Minibinder design against a mycobacterial PUA domain-containing protein

The target was a PUA domain-containing protein from a Mycobacterium species, or possibly one domain of it.

Target sequence: MRYAAEAAGSLTLDEGAVRAVVAQRRSLLAAGITTISGRFYAGDVVELRGPDATMVARGVVAYDATELATMMGRSTTDLPGELRRPAVHADDLVAVQPAK

Starting binder sequence: SILSAFEDFFITYAALFSDPNNEELREKLRALTYALNDEEIRKEFEEAMEILKTDEKAFKEAFNELGYKVLLIYKEVRRKAAQ

Structure prediction before any mutation:
């Protein structure tokens, strides 16, 4: 999956989710999303931003924006089975490299 | 279009979930419940707003149930439009 395309939207993450995605290279779970912006569908590229709005990664979402809107802030075990996949799988994430 | 109204609903819904006391978002979402043309959704929205006045945890549970119900309706409308 190419990540050079213009992002269709963005997800704002809490600090724990930033650490999980950037430092630990783990999948982004819906529980770590605090804000959704834009109109996008499963398979679209979105920006992942920390609480200070700094972009920390780009990724391919597994769900439409409408689906994610109903999943935000909920643990995986509290979601219906079809919504229990990560919001962005680790294999579909690219962390932003800081400029030197 | 009706699909666009659903999509606007979810954008506003997600924003309100994170900022429940935002009057502008509440009024925008209320207007969108009328655009969806579903009396049950309108009633459930107003019930959730009443709960918000006294119990934020109960509000979030009711609001989650509302969101999921609207999502199921939207998926069916979208599926029919794709045929």
């Amino acid at each position: 999956m190419r990540y050079a395309a213009e992002a269709a939207g963005s997800l704002t993450l809490d600090e724990g989710a930033v650490r999980a995605v950037v430092a630990q290279r783990r999948s982004l779970l819906a529980a770590g999303i605090t804000t959704i912006s834009g109109r996008f569908y499963a398979g679209d590229v979105v920006e992942l931003r920390g609480p200070d709005a700094t972009m920390v990664a780009r990724g391919v979402v597994a769900y439409d924006a409408t689906e994610l809107a109903t999943m935000m802030g909920r643990s995986t075990t509290d979601l219906p089975g079809e919504l229990r996949r990560p919001a962005v799988h680790a294999d579909d994430l690219v962390a932003v490299q800081p400029a030197k | 279009s009706i699909l666009s109204a659903f999509e606007d609903f979810f954008i506003t819904y997600a924003a309100l979930f994170s900022d429940p006391n935002n009057e502008e978002l509440r009024e925008k979402l209320r207007a969108l419940t009328y655009a969806l043309n579903d009396e049950e959704i309108r009633k459930e929205f107003e019930e959730a707003m009443e709960i918000l006045k006294t119990d934020e945890k109960a509000f979030k549970e009711a609001f989650n149930e509302l969101g999921y119900k609207v999502l199921l309706i939207y998926k069916e409308v979208r599926r029919k439009a794709a045929q």

All structures, and all verdicts on whether binding rose, fell or held, were computed rather than measured.

1. The first candidate carried I11→K in binder helix 1, where the isoleucine had rested against target R39. Judged against the incumbent, here the starting design, its predicted hold on the target was looser. The candidate could not be placed reliably on the target, but a lysine beside R39 probably brought like charges together.

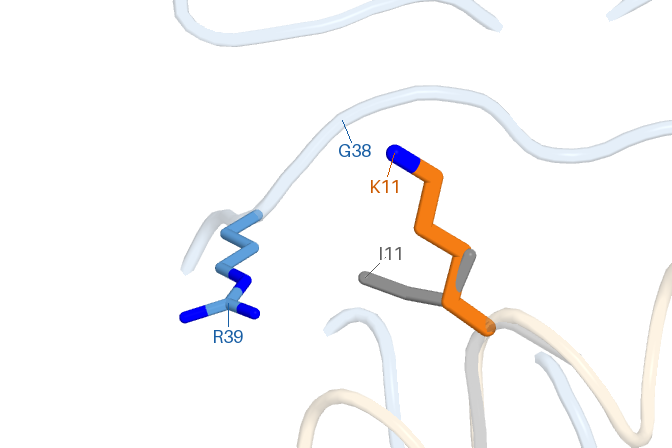
Binder I11→K laid onto the earlier design's pose, with the old side chain gray, the new one orange, and target G38 and R39 blue. These views use one predicted model apiece and draw its polar contacts as dashes; the description keeps to bonds found in a majority of the models.

2. G67→T added a side chain in binder helix 4, where the glycine had only grazed target T70. Were it adopted, the target was expected to be held more weakly. The threonine's contacts were uncertain. Glycine may have allowed a close approach that a branched side chain obstructed.

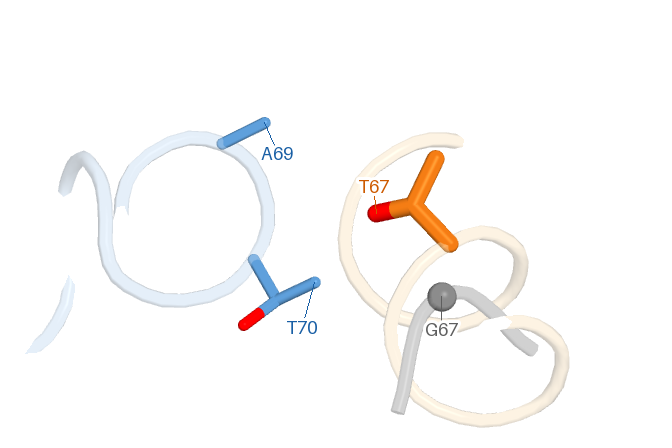
Binder G67→T with target A69 and T70.

3. E7→I replaced a helix 1 glutamate that had formed a salt bridge with target R39 and a hydrogen bond to target Y41. Status of E7→I: predicted affinity diminished versus the incumbent. No dependable pose emerged, but isoleucine could supply neither polar interaction, which was the likely cost.

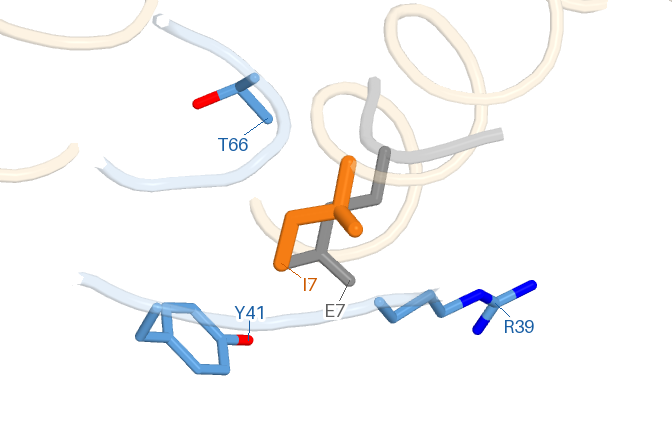
Binder E7→I with target R39, Y41 and T66.

4. Y68→P changed a helix 4 tyrosine that had lain against target P80 and L83 and hydrogen-bonded to target E82. Compared with the incumbent, the candidate's modelled grip was looser. Its placement was unresolved. Proline lacked both the aromatic ring and the hydroxyl, and may also have distorted the helix.

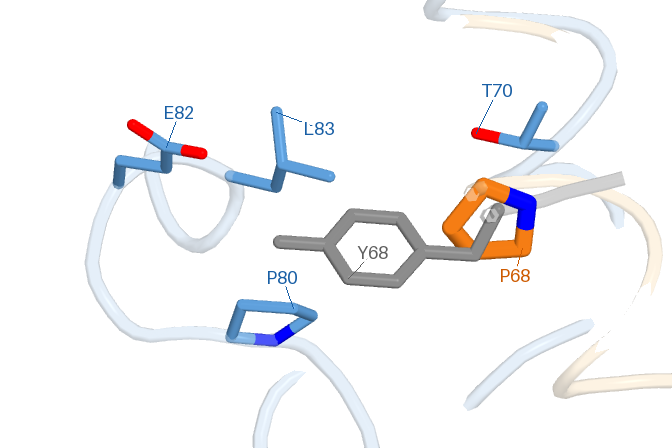
Binder Y68→P with target T70, P80, E82 and L83.

5. E7→A shortened the glutamate that had engaged target R39 and Y41. With this replacement, the target was predicted to be held more weakly. The pose was again unreliable. Since a small and a bulky nonpolar residue had both fallen short here, loss of the carboxylate was a likelier cause than crowding.

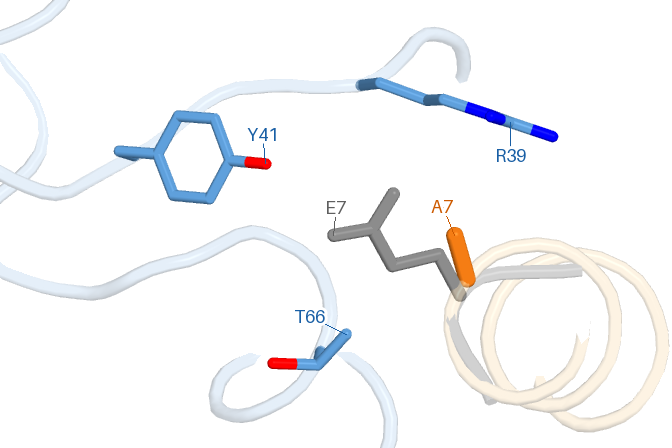
Binder E7→A laid onto the earlier design's pose, with target R39, Y41 and T66.

6. F10→H/Y68→A altered helices 1 and 4 together. Binder F10 had touched T66, A69 and T70 on a target helix, while binder Y68 had met target P80, E82 and L83. Status of the pair: computed affinity fell below the incumbent's. New contacts could not be assigned. Both replacements reduced nonpolar surface, and either could have been responsible.

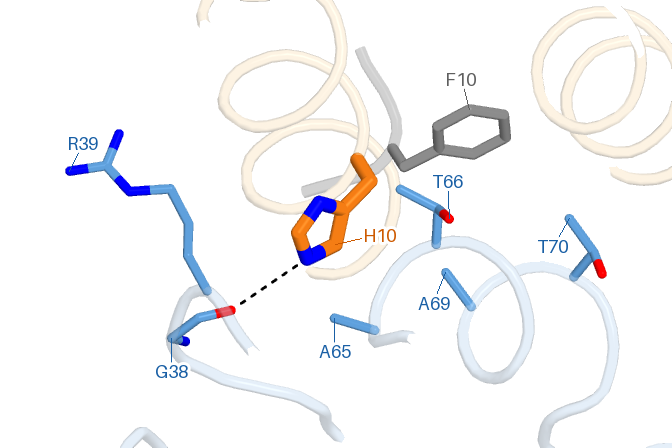
Binder F10→H with target G38, R39, A65, T66, A69 and T70.

7. Y74→N exchanged a helix 4 tyrosine that had leaned on target T66. Against the incumbent, the predicted hold was looser. The model gave no trustworthy arrangement, though the short, polar asparagine presumably could not cover the threonine as the ring had.

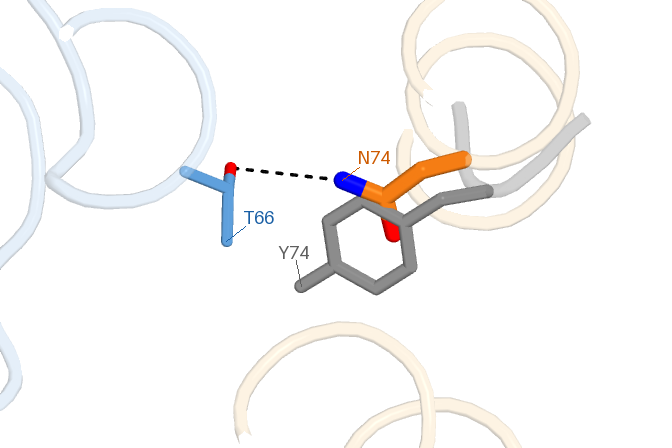
Binder Y74→N with target T66.

8. Y13→H changed the helix 1 ring that had contacted target A69. Its adoption was expected to leave the target more weakly held. Where the histidine sat remained unclear. A smaller, more polar ring may have been a poorer partner for the alanine's methyl group.

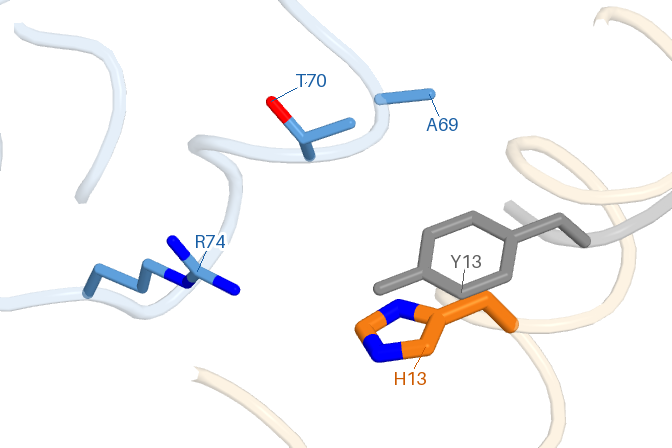
Binder Y13→H with target A69, T70 and R74.

9. F10→L put an aliphatic side chain in place of the helix 1 ring that had spanned target T66, A69 and T70. Status of F10→L: predicted affinity improved, and this candidate became the incumbent. L10 kept only the contact with T66. Elsewhere, binder E7 reached target T66, binder F17 settled against target R74, and binder Y13 left target A69 and hydrogen-bonded to R74. Binder S18 lost its hydrogen bond to the backbone of target T34. The smaller, still hydrophobic leucine may have let helix 1 seat more favorably.

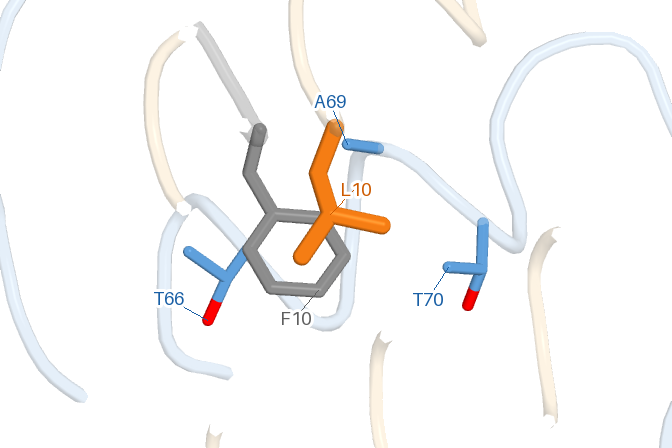
Binder F10→L with target T66, A69 and T70.

10. F17→G/L71→N was made on the design now carrying L10. Binder F17 had lain against target R74, and binder L71, in helix 4, against target T66, E67 and T70. Judged against the incumbent, the modelled hold was far looser. No credible complex was obtained. Both replacements removed hydrophobic bulk and introduced poorer helix formers, so the loss could not be pinned on either.

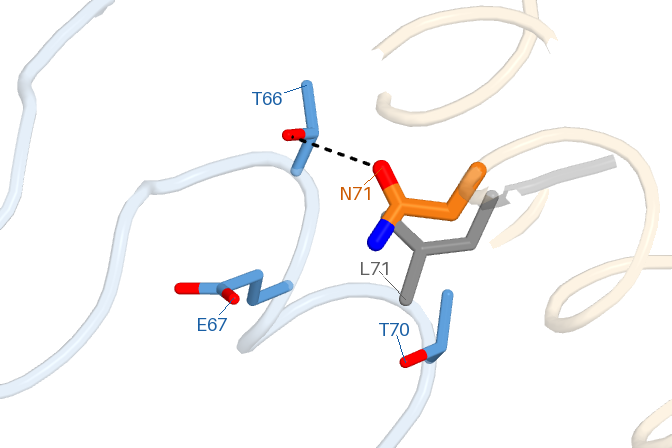
Binder L71→N with target T66, E67 and T70.

11. E7→D/I11→P changed neighboring turns of helix 1. In the incumbent, E7 had touched target R39 and T66 and salt-bridged to R39, while I11 had only brushed target I36, A65 and A69. Were the pair adopted, the target was predicted to be held far more weakly. The binding geometry was uncertain. Proline may have disrupted the helix and aspartate may have lacked reach, but their effects were not separated.

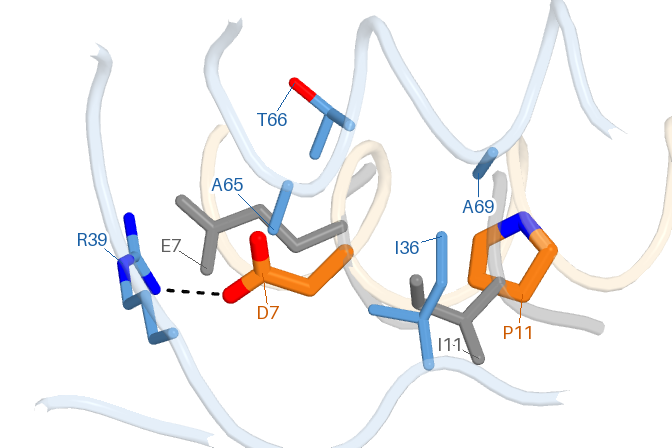
Binder E7→D/I11→P with target I36, R39, A65, T66 and A69.

12. L71→V trimmed the leucine that had nestled among target T66, E67 and T70. Status of L71→V: computed affinity greatly diminished versus the incumbent. The valine could not be located with confidence. Hydrophobicity alone seemed insufficient, and the position probably needed leucine's nonpolar reach, which the asparagine of candidate 10 had also lacked.

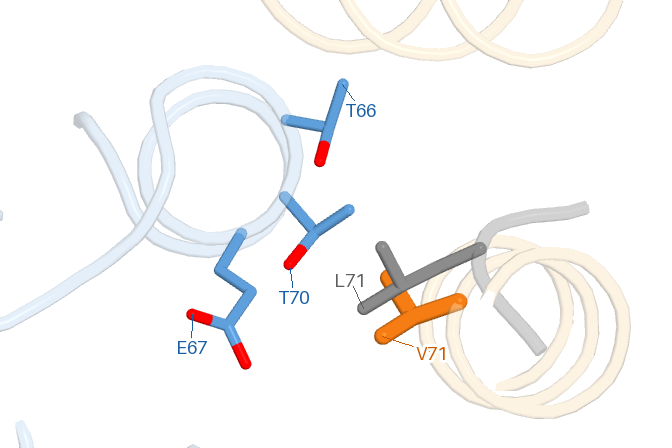
Binder L71→V with target T66, E67 and T70.

13. L10→W placed an indole where the leucine had contacted target T66. Beside the incumbent's, this candidate's predicted grip was much looser. It yielded no reliable pose. With leucine ahead of both phenylalanine and tryptophan, the simplest inference was that space against the target helix was limited.

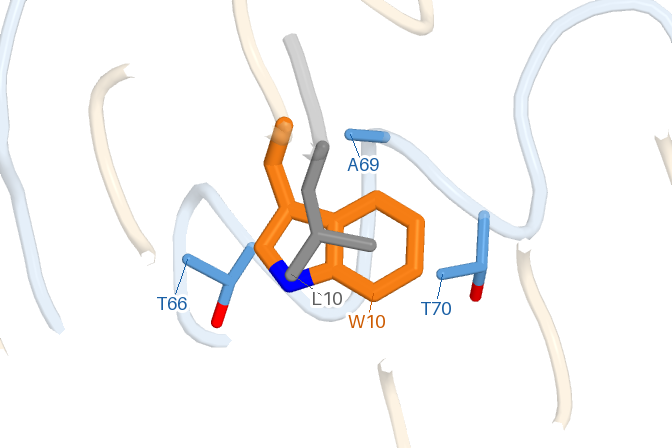
Binder L10→W with target T66, A69 and T70.

14. A14→P replaced a helix 1 alanine that had sat against target A69 and M72. If it were adopted, a far weaker hold on the target was expected. The new contacts were undetermined. Proline, having no backbone amide hydrogen, probably disturbed the helix just where it met the target.

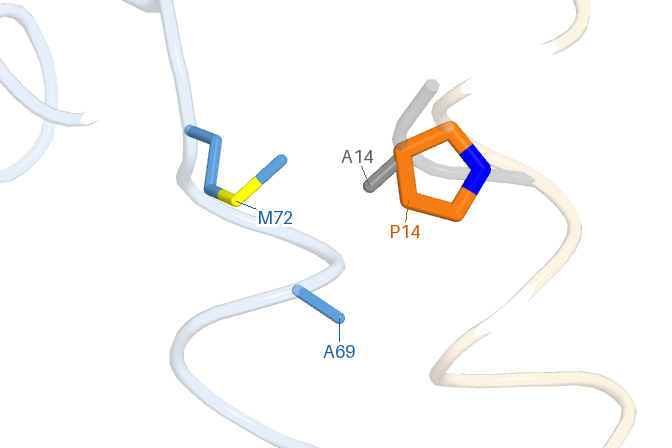
Binder A14→P with target A69 and M72.

15. K60→R exchanged one basic residue for another in helix 4, where the lysine had made no persistent contact with the target. Status of K60→R: modelled affinity improved over the incumbent, and R60 was carried forward with L10. The arginine likewise found no lasting partner. Binder S18 regained its hydrogen bond to the backbone of target T34, and binder R78 lost a contact with target Y41. These indirect shifts did not clearly explain the gain.

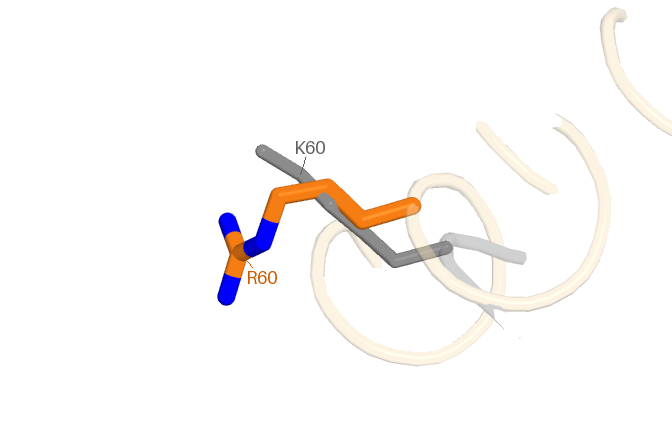
Binder K60→R, with no target residue near enough to be drawn.

16. K75→R made the same exchange further along helix 4, where the lysine had lain against target E67 and formed a salt bridge with it. Judged against the incumbent, the predicted hold was far looser. The arginine's placement was unresolved. Because the charge was unchanged, the broader guanidinium group may have fitted poorly beside E67.

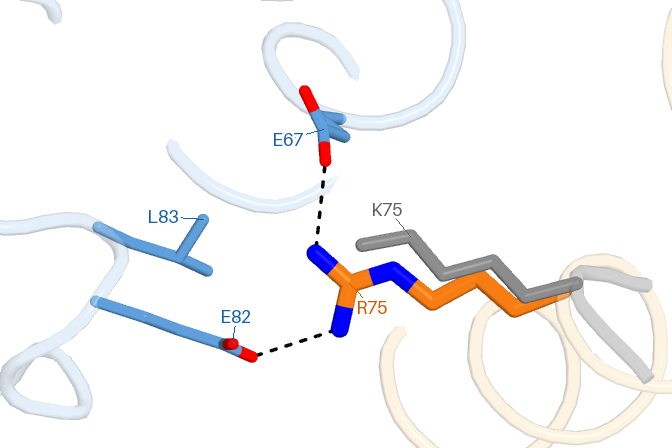
Binder K75→R with target E67, E82 and L83.

17. I11→L/F17→K altered helix 1, where I11 had by then been touching target A65, and F17 target R74. With the pair adopted, the target was predicted to be held far more tightly, and the candidate became the incumbent. L11 contacted target R39 as well as A65, and K17 hydrogen-bonded to the backbone of target A69 and M72. Binder N64 gained contact with target R74. Binder E7 parted from target T66, binder A14 from target M72, and binder Y13 lost its hydrogen bond to R74. The lysine may have capped free carbonyls at the end of the target helix, and leucine may have filled its site better than isoleucine, but neither replacement was tried alone.

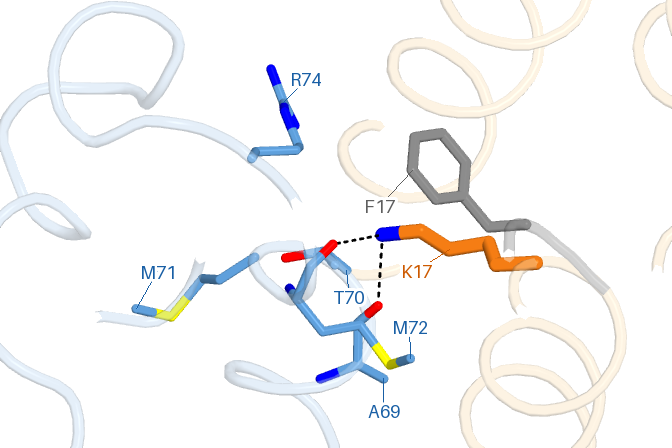
Binder F17→K with target A69, T70, M71, M72 and R74.

The best design overall was candidate 17, which carried F10→L/I11→L/F17→K/K60→R. It was predicted to bind far better than the starting design, and its interface was modelled with confidence.

Final binder sequence: SILSAFEDFLLTYAALKSDPNNEELREKLRALTYALNDEEIRKEFEEAMEILKTDEKAFREAFNELGYKVLLIYKEVRRKAAQ

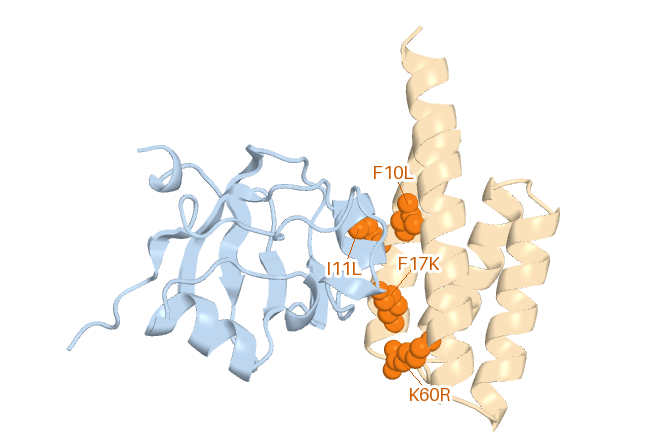
The whole final complex, with the target pale blue, the binder pale orange, and the side chains that differ from the start as orange spheres.

The predictions favored a binder whose helices 1 and 4 covered the target helix around A65, T66, A69 and T70 with closely sized nonpolar side chains. On the binder, that meant leucine at 10 and 71, tyrosine at 13 and 74, alanine at 14 and glycine at 67. Leucine at 11 and a backbone-bonding lysine at 17 were favored as a pair, and tyrosine at 68 reached the target loop bearing P80, E82 and L83.

Around this core, the favored design matched the target's charges, with binder D8 at target R39, binder K75 at target E67 and binder R78 at target D64. Binder S18 bonded to the backbone of target T34 and binder N64 met target R74, although D8, S18, N64 and R78 were never varied. Glutamate at binder position 7 was preferred to nonpolar residues, even though it was not among the final contacts, and arginine at 60 helped for no evident reason.

The predictions argued against large rings at binder position 10, lysine at 11, threonine at 67, shorter side chains at 13, 71 or 74, and arginine at 75. Every candidate that put proline in an interface helix or gave up Y68 also fared worse.